Client: The target is an HNH endonuclease from Bacteroidota: MRKGISAKLKQQIALRANFRCEYCLLPDKVSFYNFHIDHIRSLKHGGSSEVDNLAYCCPDCNHFKGTDIGSYTIDDELVRFFNPRIELWKDNFEIINGLILSKTDIAKVTEQIFKFNDVDRVIFRIELIKLGLY

The starting nanobody is: EVQLVESGGGVVQPGGSLRLSCAASGSIFIIRVMAWYRQAPGKQRELVALILGGDITESADSVKGRFTISRVNAKDTVYLQMNSLRPEDTALYYCYMRILRSDGTAVYWGQGTLVTVSS

Backbone model:
């Protein structure tokens, strides 16, 4: 049985992520709360605790992702979520005035389930952009 | 439900100091922003100072160098240290937080605490 993720490993994951959520790019320094280490393929779905299955994750993204690993497009195709270990963020997403716009089906199902563009999250990113923090 | 409880207001002479505090209680998922606003008689409510995580702060120009917003290792409590108080700082001071709950985001205001600066 594997134990939880060590403090040293958490620090390595945070450094690898440049201290930003690897899903929505929120810097951890603007959060009152510690960021999470997310199992990209959740343990419920047989994911490992190895570094190639781990992501640095803000409280919002962690909450909305839960144990999910994908969702359905409008055309009823099952699509997995964005995986920061194997995909480039810039190939899937674009930031415009606080909105995170999706360029691919993977990005779209991720954006919708993770609720990147809920009104308060967009407003917050706009505020951070004004302060030079996003 | 979320409640903000303020304290620390009062009457003080010009040049004096006061420390306001505000504690949030209730069903909180994520606090986005903590801030202090004030409203003088006959004036619109104005931002005094705000704080984000990592102790990132902004203050109104009228209070810079005199007022400091802070928190002390408690993510649900915010302070406003007010130094070198002037009669024009007389106002009702409101705690403000923007808080995400499981059912969405809301803005919360405290009841206000009166600060009177008089000679």

Consultant: All structures and binding effects discussed here are computed predictions rather than laboratory measurements.

Client: The first mutant makes two replacements in the binder's CDR3, R98Y and T105L. How does it fare?

Consultant: It underperforms the starting design in silico by a wide margin, so that design remains the parent. Binder R98 forms a salt bridge with target E127, and binder T105 hydrogen-bonds to target D120. The mutant has no reliable pose, so blaming the loss of those bonds is only an inference.

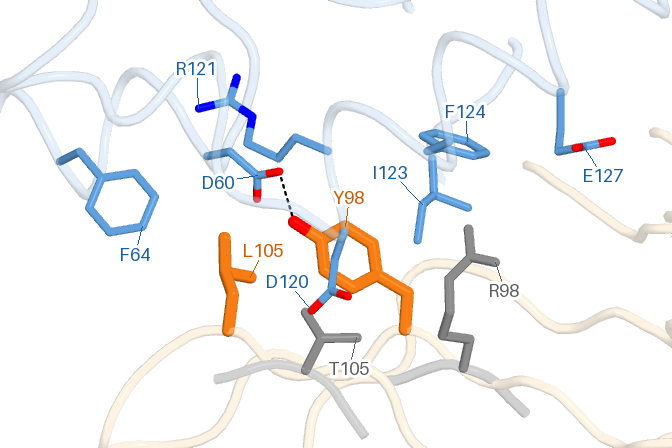
R98Y and T105L near target D120, F124 and E127, with old side chains gray, new ones orange and target residues blue. Each close-up shows one of several predicted models, with close polar atoms joined by dashes; some don't hold up in repeat predictions, and the text doesn't count them.

Client: What about F29W and R32N in CDR1?

Consultant: This mutant underperforms in silico. Binder F29 rests against target H63, which W29 only grazes. Binder R32 forms salt bridges with target D60 and D120 and contacts F124, whereas the shorter, neutral asparagine offers just a hydrogen bond to D60. Backbone bonds elsewhere shift too, and neither replacement can be blamed alone.

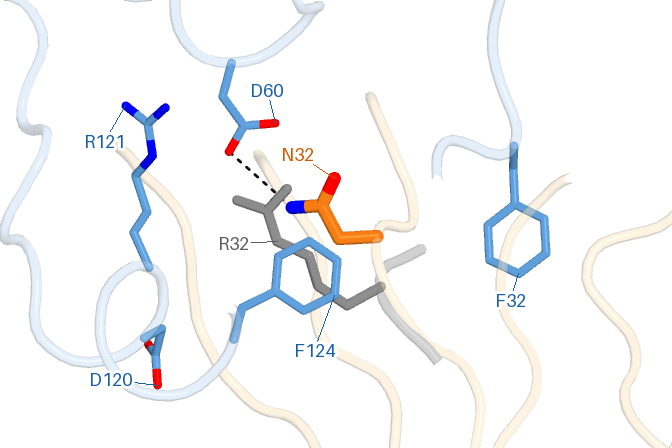
R32N beside target D60, D120, R121 and F124.

Client: And R98M with T105K?

Consultant: In silico, it greatly underperforms the parent. Binder M98 trades the salt bridge to target E127 for nonpolar contact with I123 and F124. Binder K105 finds no steady partner, where threonine bonds to target D120. Contacts gained elsewhere apparently fail to compensate.

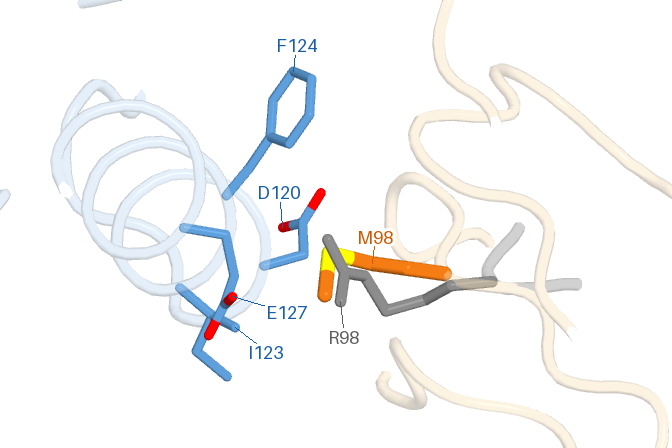
R98M with target D120, I123, F124 and E127.

Client: What happens with R32F and V33T in CDR1?

Consultant: The pair underperforms badly in silico. Phenylalanine cannot reproduce binder R32's salt bridges, and threonine adds a hydroxyl where binder V33 meets target F124. Either could matter, but the mutant cannot be placed with confidence.

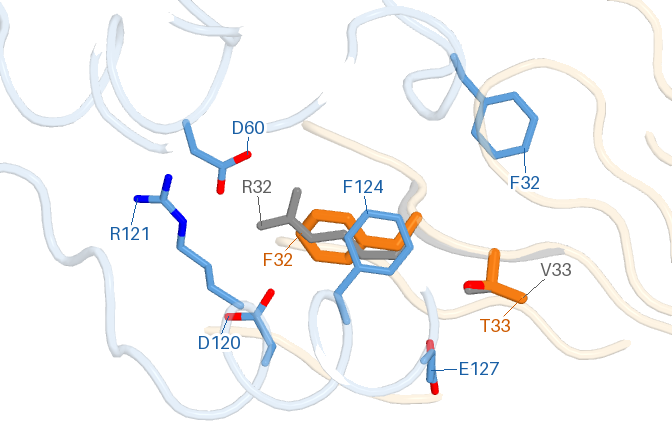
R32F and V33T laid onto the parent's pose, near target D60, D120 and F124.

Client: How about F29W in CDR1 with A106G in CDR3?

Consultant: This mutant outperforms in silico and becomes the parent. Binder F29 contacts target H63, while the larger W29 also reaches F64. Binder I30 loses contact with target P59 and D60. The wider aromatic contact may help, but although binder position 106 has no steady partner before or after, glycine could contribute through loop flexibility.

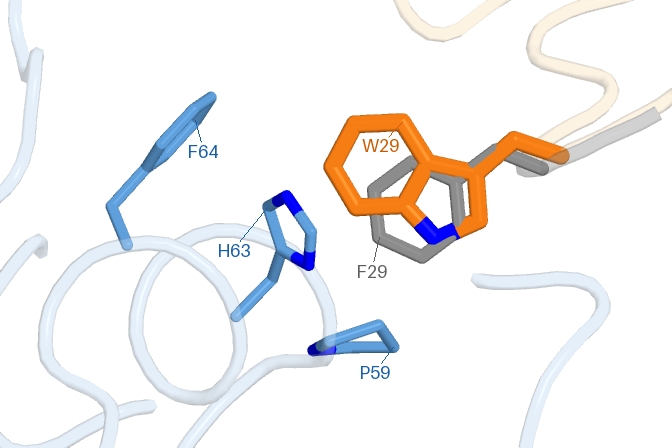
F29W beside target P59, H63 and F64.

Client: What if W29F is combined with R98Y?

Consultant: It heavily underperforms the new parent in silico, with no dependable pose. It gives up the tryptophan that reaches target F64, along with binder R98, which in this parent pairs with both target D120 and E127. The two effects cannot be separated.

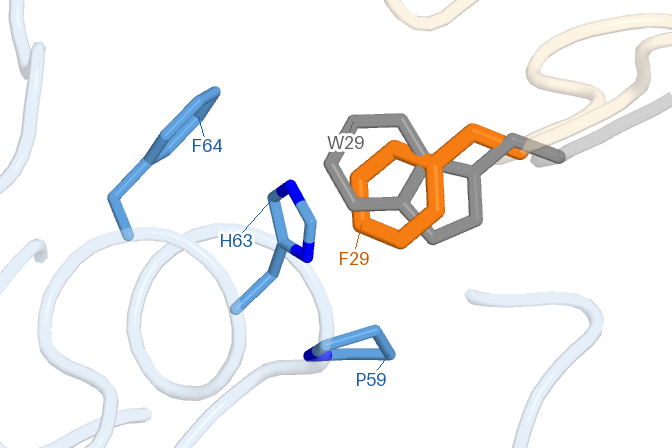
W29F with target P59, H63 and F64.

Client: And W29S with I30G, neighbors in CDR1?

Consultant: That underperforms in silico. Binder S29 loses the tryptophan's contacts with target H63 and F64 and merely brushes Y33. Binder G30 makes a backbone hydrogen bond to target Y33 in place of isoleucine's packing. Shrinking both side chains probably leaves these target rings less well covered.

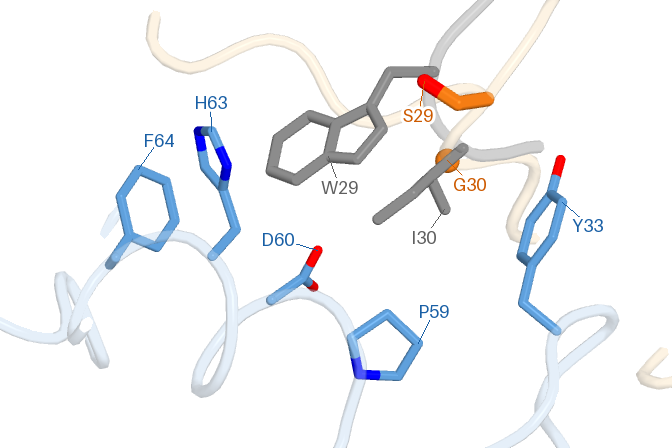
W29S and I30G near target Y33, H63 and F64.

Client: In CDR2, what do G53N and E58V do?

Consultant: Together they underperform severely in silico. Binder G53 makes a backbone-to-backbone hydrogen bond with target V30, and binder E58 lies against target L131. Such a close backbone approach may leave little room for a side chain at 53, though there is no trustworthy mutant structure to confirm it.

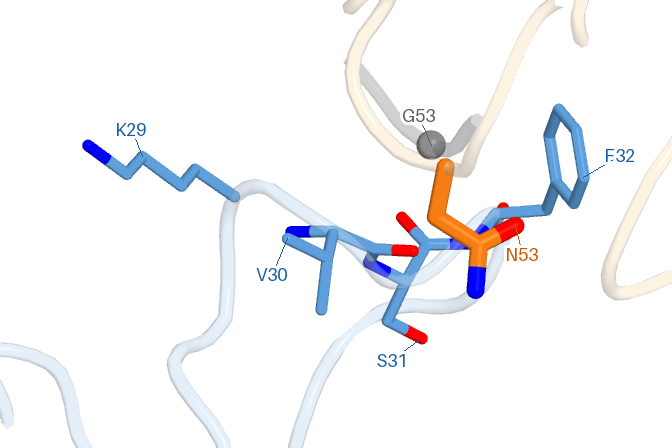
G53N laid onto the parent's pose, beside target K29, V30, S31 and F32.

Client: How does R32N fare alongside R98Y?

Consultant: It roughly matches the parent in silico and is not carried forward. Both arginines' salt bridges disappear, but binder N32 hydrogen-bonds to target D60, and binder Y98 lies against target D120 and F124. Elsewhere, binder L100 gains contact with target D60 and H63, while binder T105 loses target D120. The gains seem to balance the losses, so those salt bridges appear replaceable.

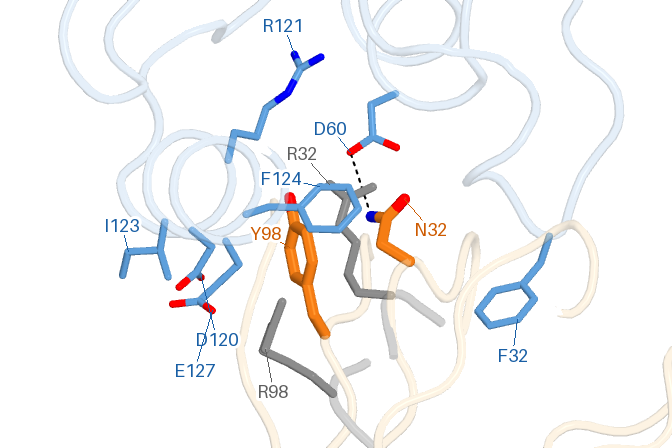
R32N and R98Y among target D60, D120, F124 and E127.

Client: What about I51Y in CDR2 with T105E in CDR3?

Consultant: In silico it underperforms by a long way, and its binding mode is unresolved. Binder I51 only skims target F32, and tyrosine adds bulk there. Glutamate at binder 105 replaces a hydrogen-bond partner of target D120 with a negative charge, so repulsion is a plausible cause.

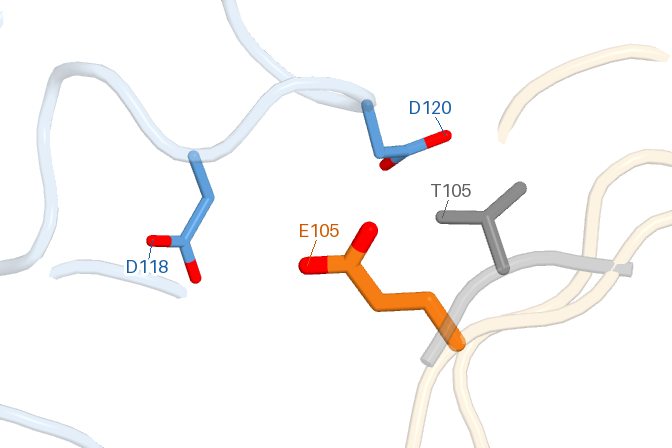
T105E near target D118 and D120.

Client: And R32Y with R98K?

Consultant: This mutant greatly underperforms in silico. The parent's arginines between them pair with target D60, D120 and E127. Tyrosine is bulky and neutral, while lysine keeps the charge with different reach and bonding geometry. Without a credible pose, the cause stays open.

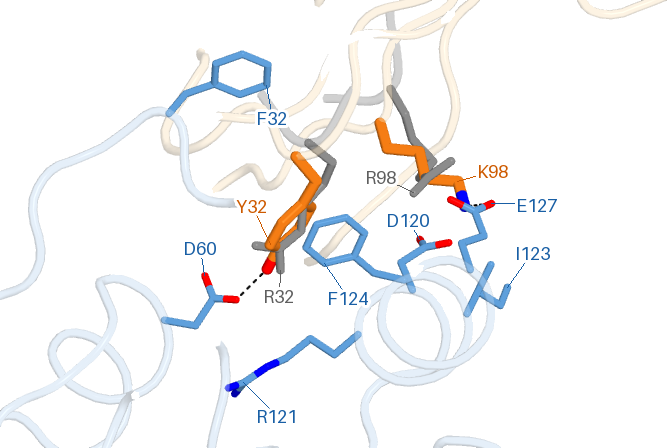
R32Y and R98K with target D60, D120, F124 and E127.

Client: What comes of R32K with I51D?

Consultant: It underperforms sharply in silico, again without a settled pose. Lysine may not reproduce binder R32's links to target D60 and D120. Binder I51 has little target contact, so a charged aspartate there might instead disturb the nanobody's own packing.

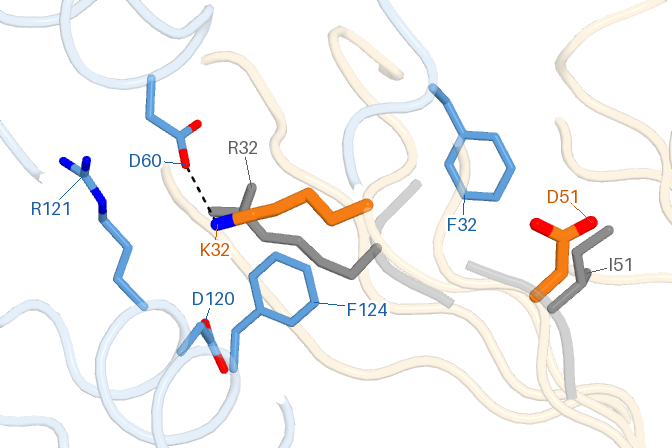
R32K and I51D near target F32, D60 and D120.

Client: How about R32N with V33E?

Consultant: It outperforms in silico by a large margin, and both replacements enter the parent. Binder N32 exchanges arginine's salt bridges for a hydrogen bond to target D60 and removes a positive charge near target R121. Binder E33 sits against target F124, which valine only grazes, and binder L52 now meets that ring too.

Better packing and less repulsion from target R121 may contribute. However, binder E33 lies near the like-charged target E127, binder R98 loses its bridge to that residue, and binder W29 loses target F64, so the contacts explain the gain only partly. R32N brings no gain in its earlier pairings, which suggests that V33E or the combination matters.

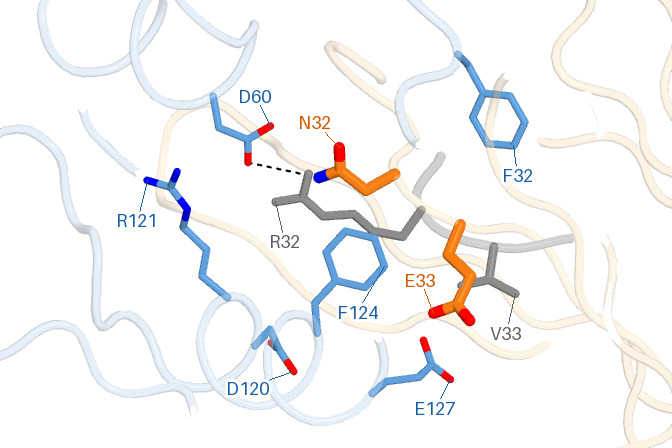
R32N and V33E beside target D60, R121, F124 and E127.

Client: What do W29N in CDR1 and S102Q in CDR3 do?

Consultant: The mutant is about level in silico, so the parent stays. Binder N29 keeps only a glancing contact with target H63, where tryptophan packs against it. Binder Q102 gains a backbone hydrogen bond with that histidine, which serine hardly reaches. One change may offset the other.

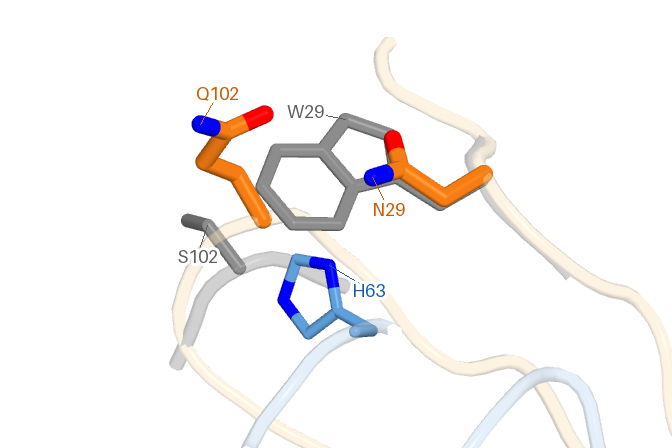
W29N and S102Q around target H63.

Client: What happens with R98Y and T105L on this parent?

Consultant: Here the pair outperforms in silico and is carried forward. Binder Y98 replaces arginine's salt bridge and hydrogen bond to target D120 with packing against it, and keeps contact with target F124. Binder L105 leaves target D120 to lie against F64, D118 and R121. Binder L50 also gains contact with target E127.

The same pair does far worse on the starting design, so context matters. One inference is that tyrosine at binder 98 is tolerated once position 32 is asparagine, which fits every mutant containing R98Y.

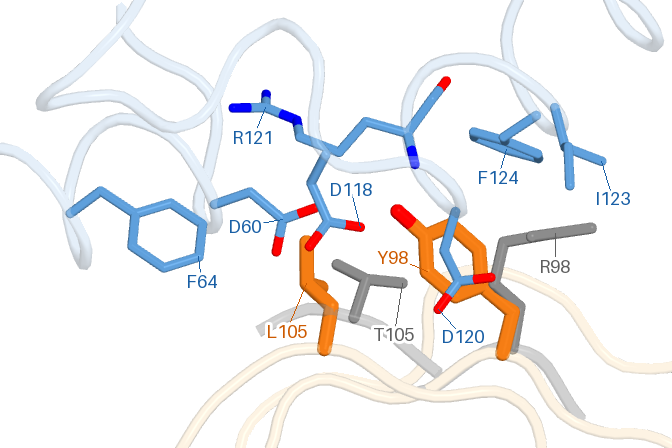
T105L and R98Y among target F64, D118, D120, R121 and F124.

Client: And L50V with G53P in CDR2?

Consultant: That strongly underperforms the parent in silico. Binder L50 contacts target E127 and L131, while the shorter valine scarcely reaches E127. Binder P53 touches target V30, S31 and F32, but proline has no backbone NH, and glycine's hydrogen bond to V30 is gone. Binder I31, L52 and I56 also lose contacts along this target stretch, suggesting a disturbed fit.

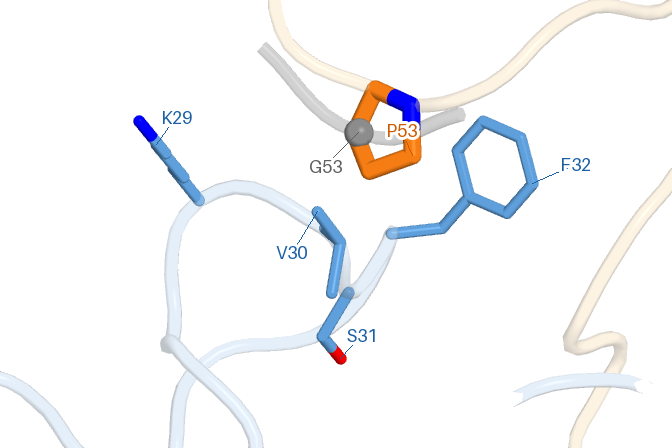
G53P beside target K29, V30, S31 and F32.

Client: How does L50Q fare with I56V?

Consultant: It underperforms in silico by a wide margin and cannot be positioned reliably. Glutamine puts a polar group where binder L50 meets target L131, and valine shortens binder I56, which contacts target K29, V30 and L133. Poorer nonpolar packing is a reasonable guess.

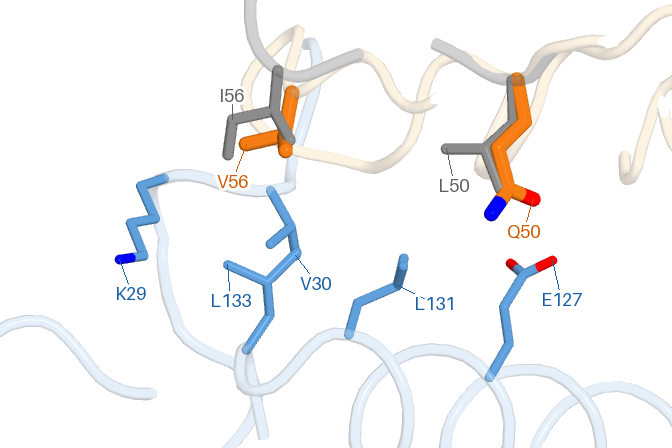
I56V and L50Q laid onto the parent's pose, near target K29, V30, L131 and L133.

Client: Which design is best overall?

Consultant: The one carrying F29W, R32N, V33E, R98Y, T105L and A106G, which far outperforms the start in silico and has a confidently predicted interface: EVQLVESGGGVVQPGGSLRLSCAASGSIWIINEMAWYRQAPGKQRELVALILGGDITESADSVKGRFTISRVNAKDTVYLQMNSLRPEDTALYYCYMYILRSDGLGVYWGQGTLVTVSS

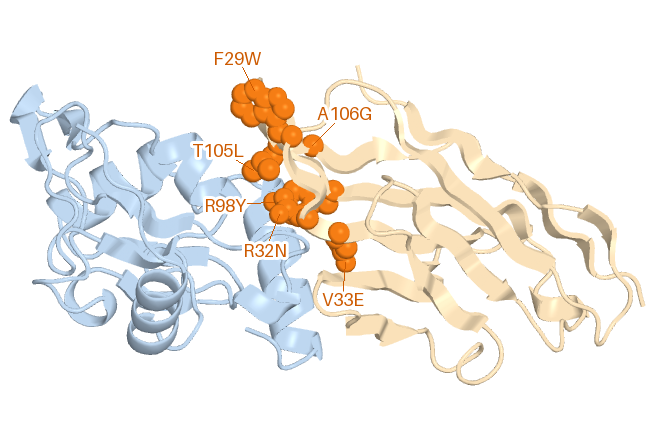
The whole final complex, with the target pale blue, the binder pale orange and side chains that differ from the start as orange spheres.

Client: What does this target want from a binder?

Consultant: The predictions favor broad packing with well-placed hydrogen bonds, even though the site offers acidic partners for salt bridges. Around target F124, they favor binder E33, L52 and an aromatic Y98, together with a small, neutral N32 bonded to target D60. Target H63 and F64 are covered by binder W29, L100 and L105, although position 29 tolerates asparagine when paired with Q102.

Along target K29 to Y33, the favored design keeps nonpolar side chains at binder 30, 31, 34, 52 and 56, and glycine at 53 for the backbone bond. Binder L50 and I56 extend the packing to target L131 and L133.

The predictions disfavor mutants with an aromatic residue at binder 32, a charge at 105, a replacement at 51 or 53, smaller or more polar residues at 50 and 56, or both 29 and 30 trimmed. Removing R98 while R32 remains also fares poorly. Every replacement comes paired with another, so these preferences apply to combinations, and a pair rejected on one parent can be favored on another.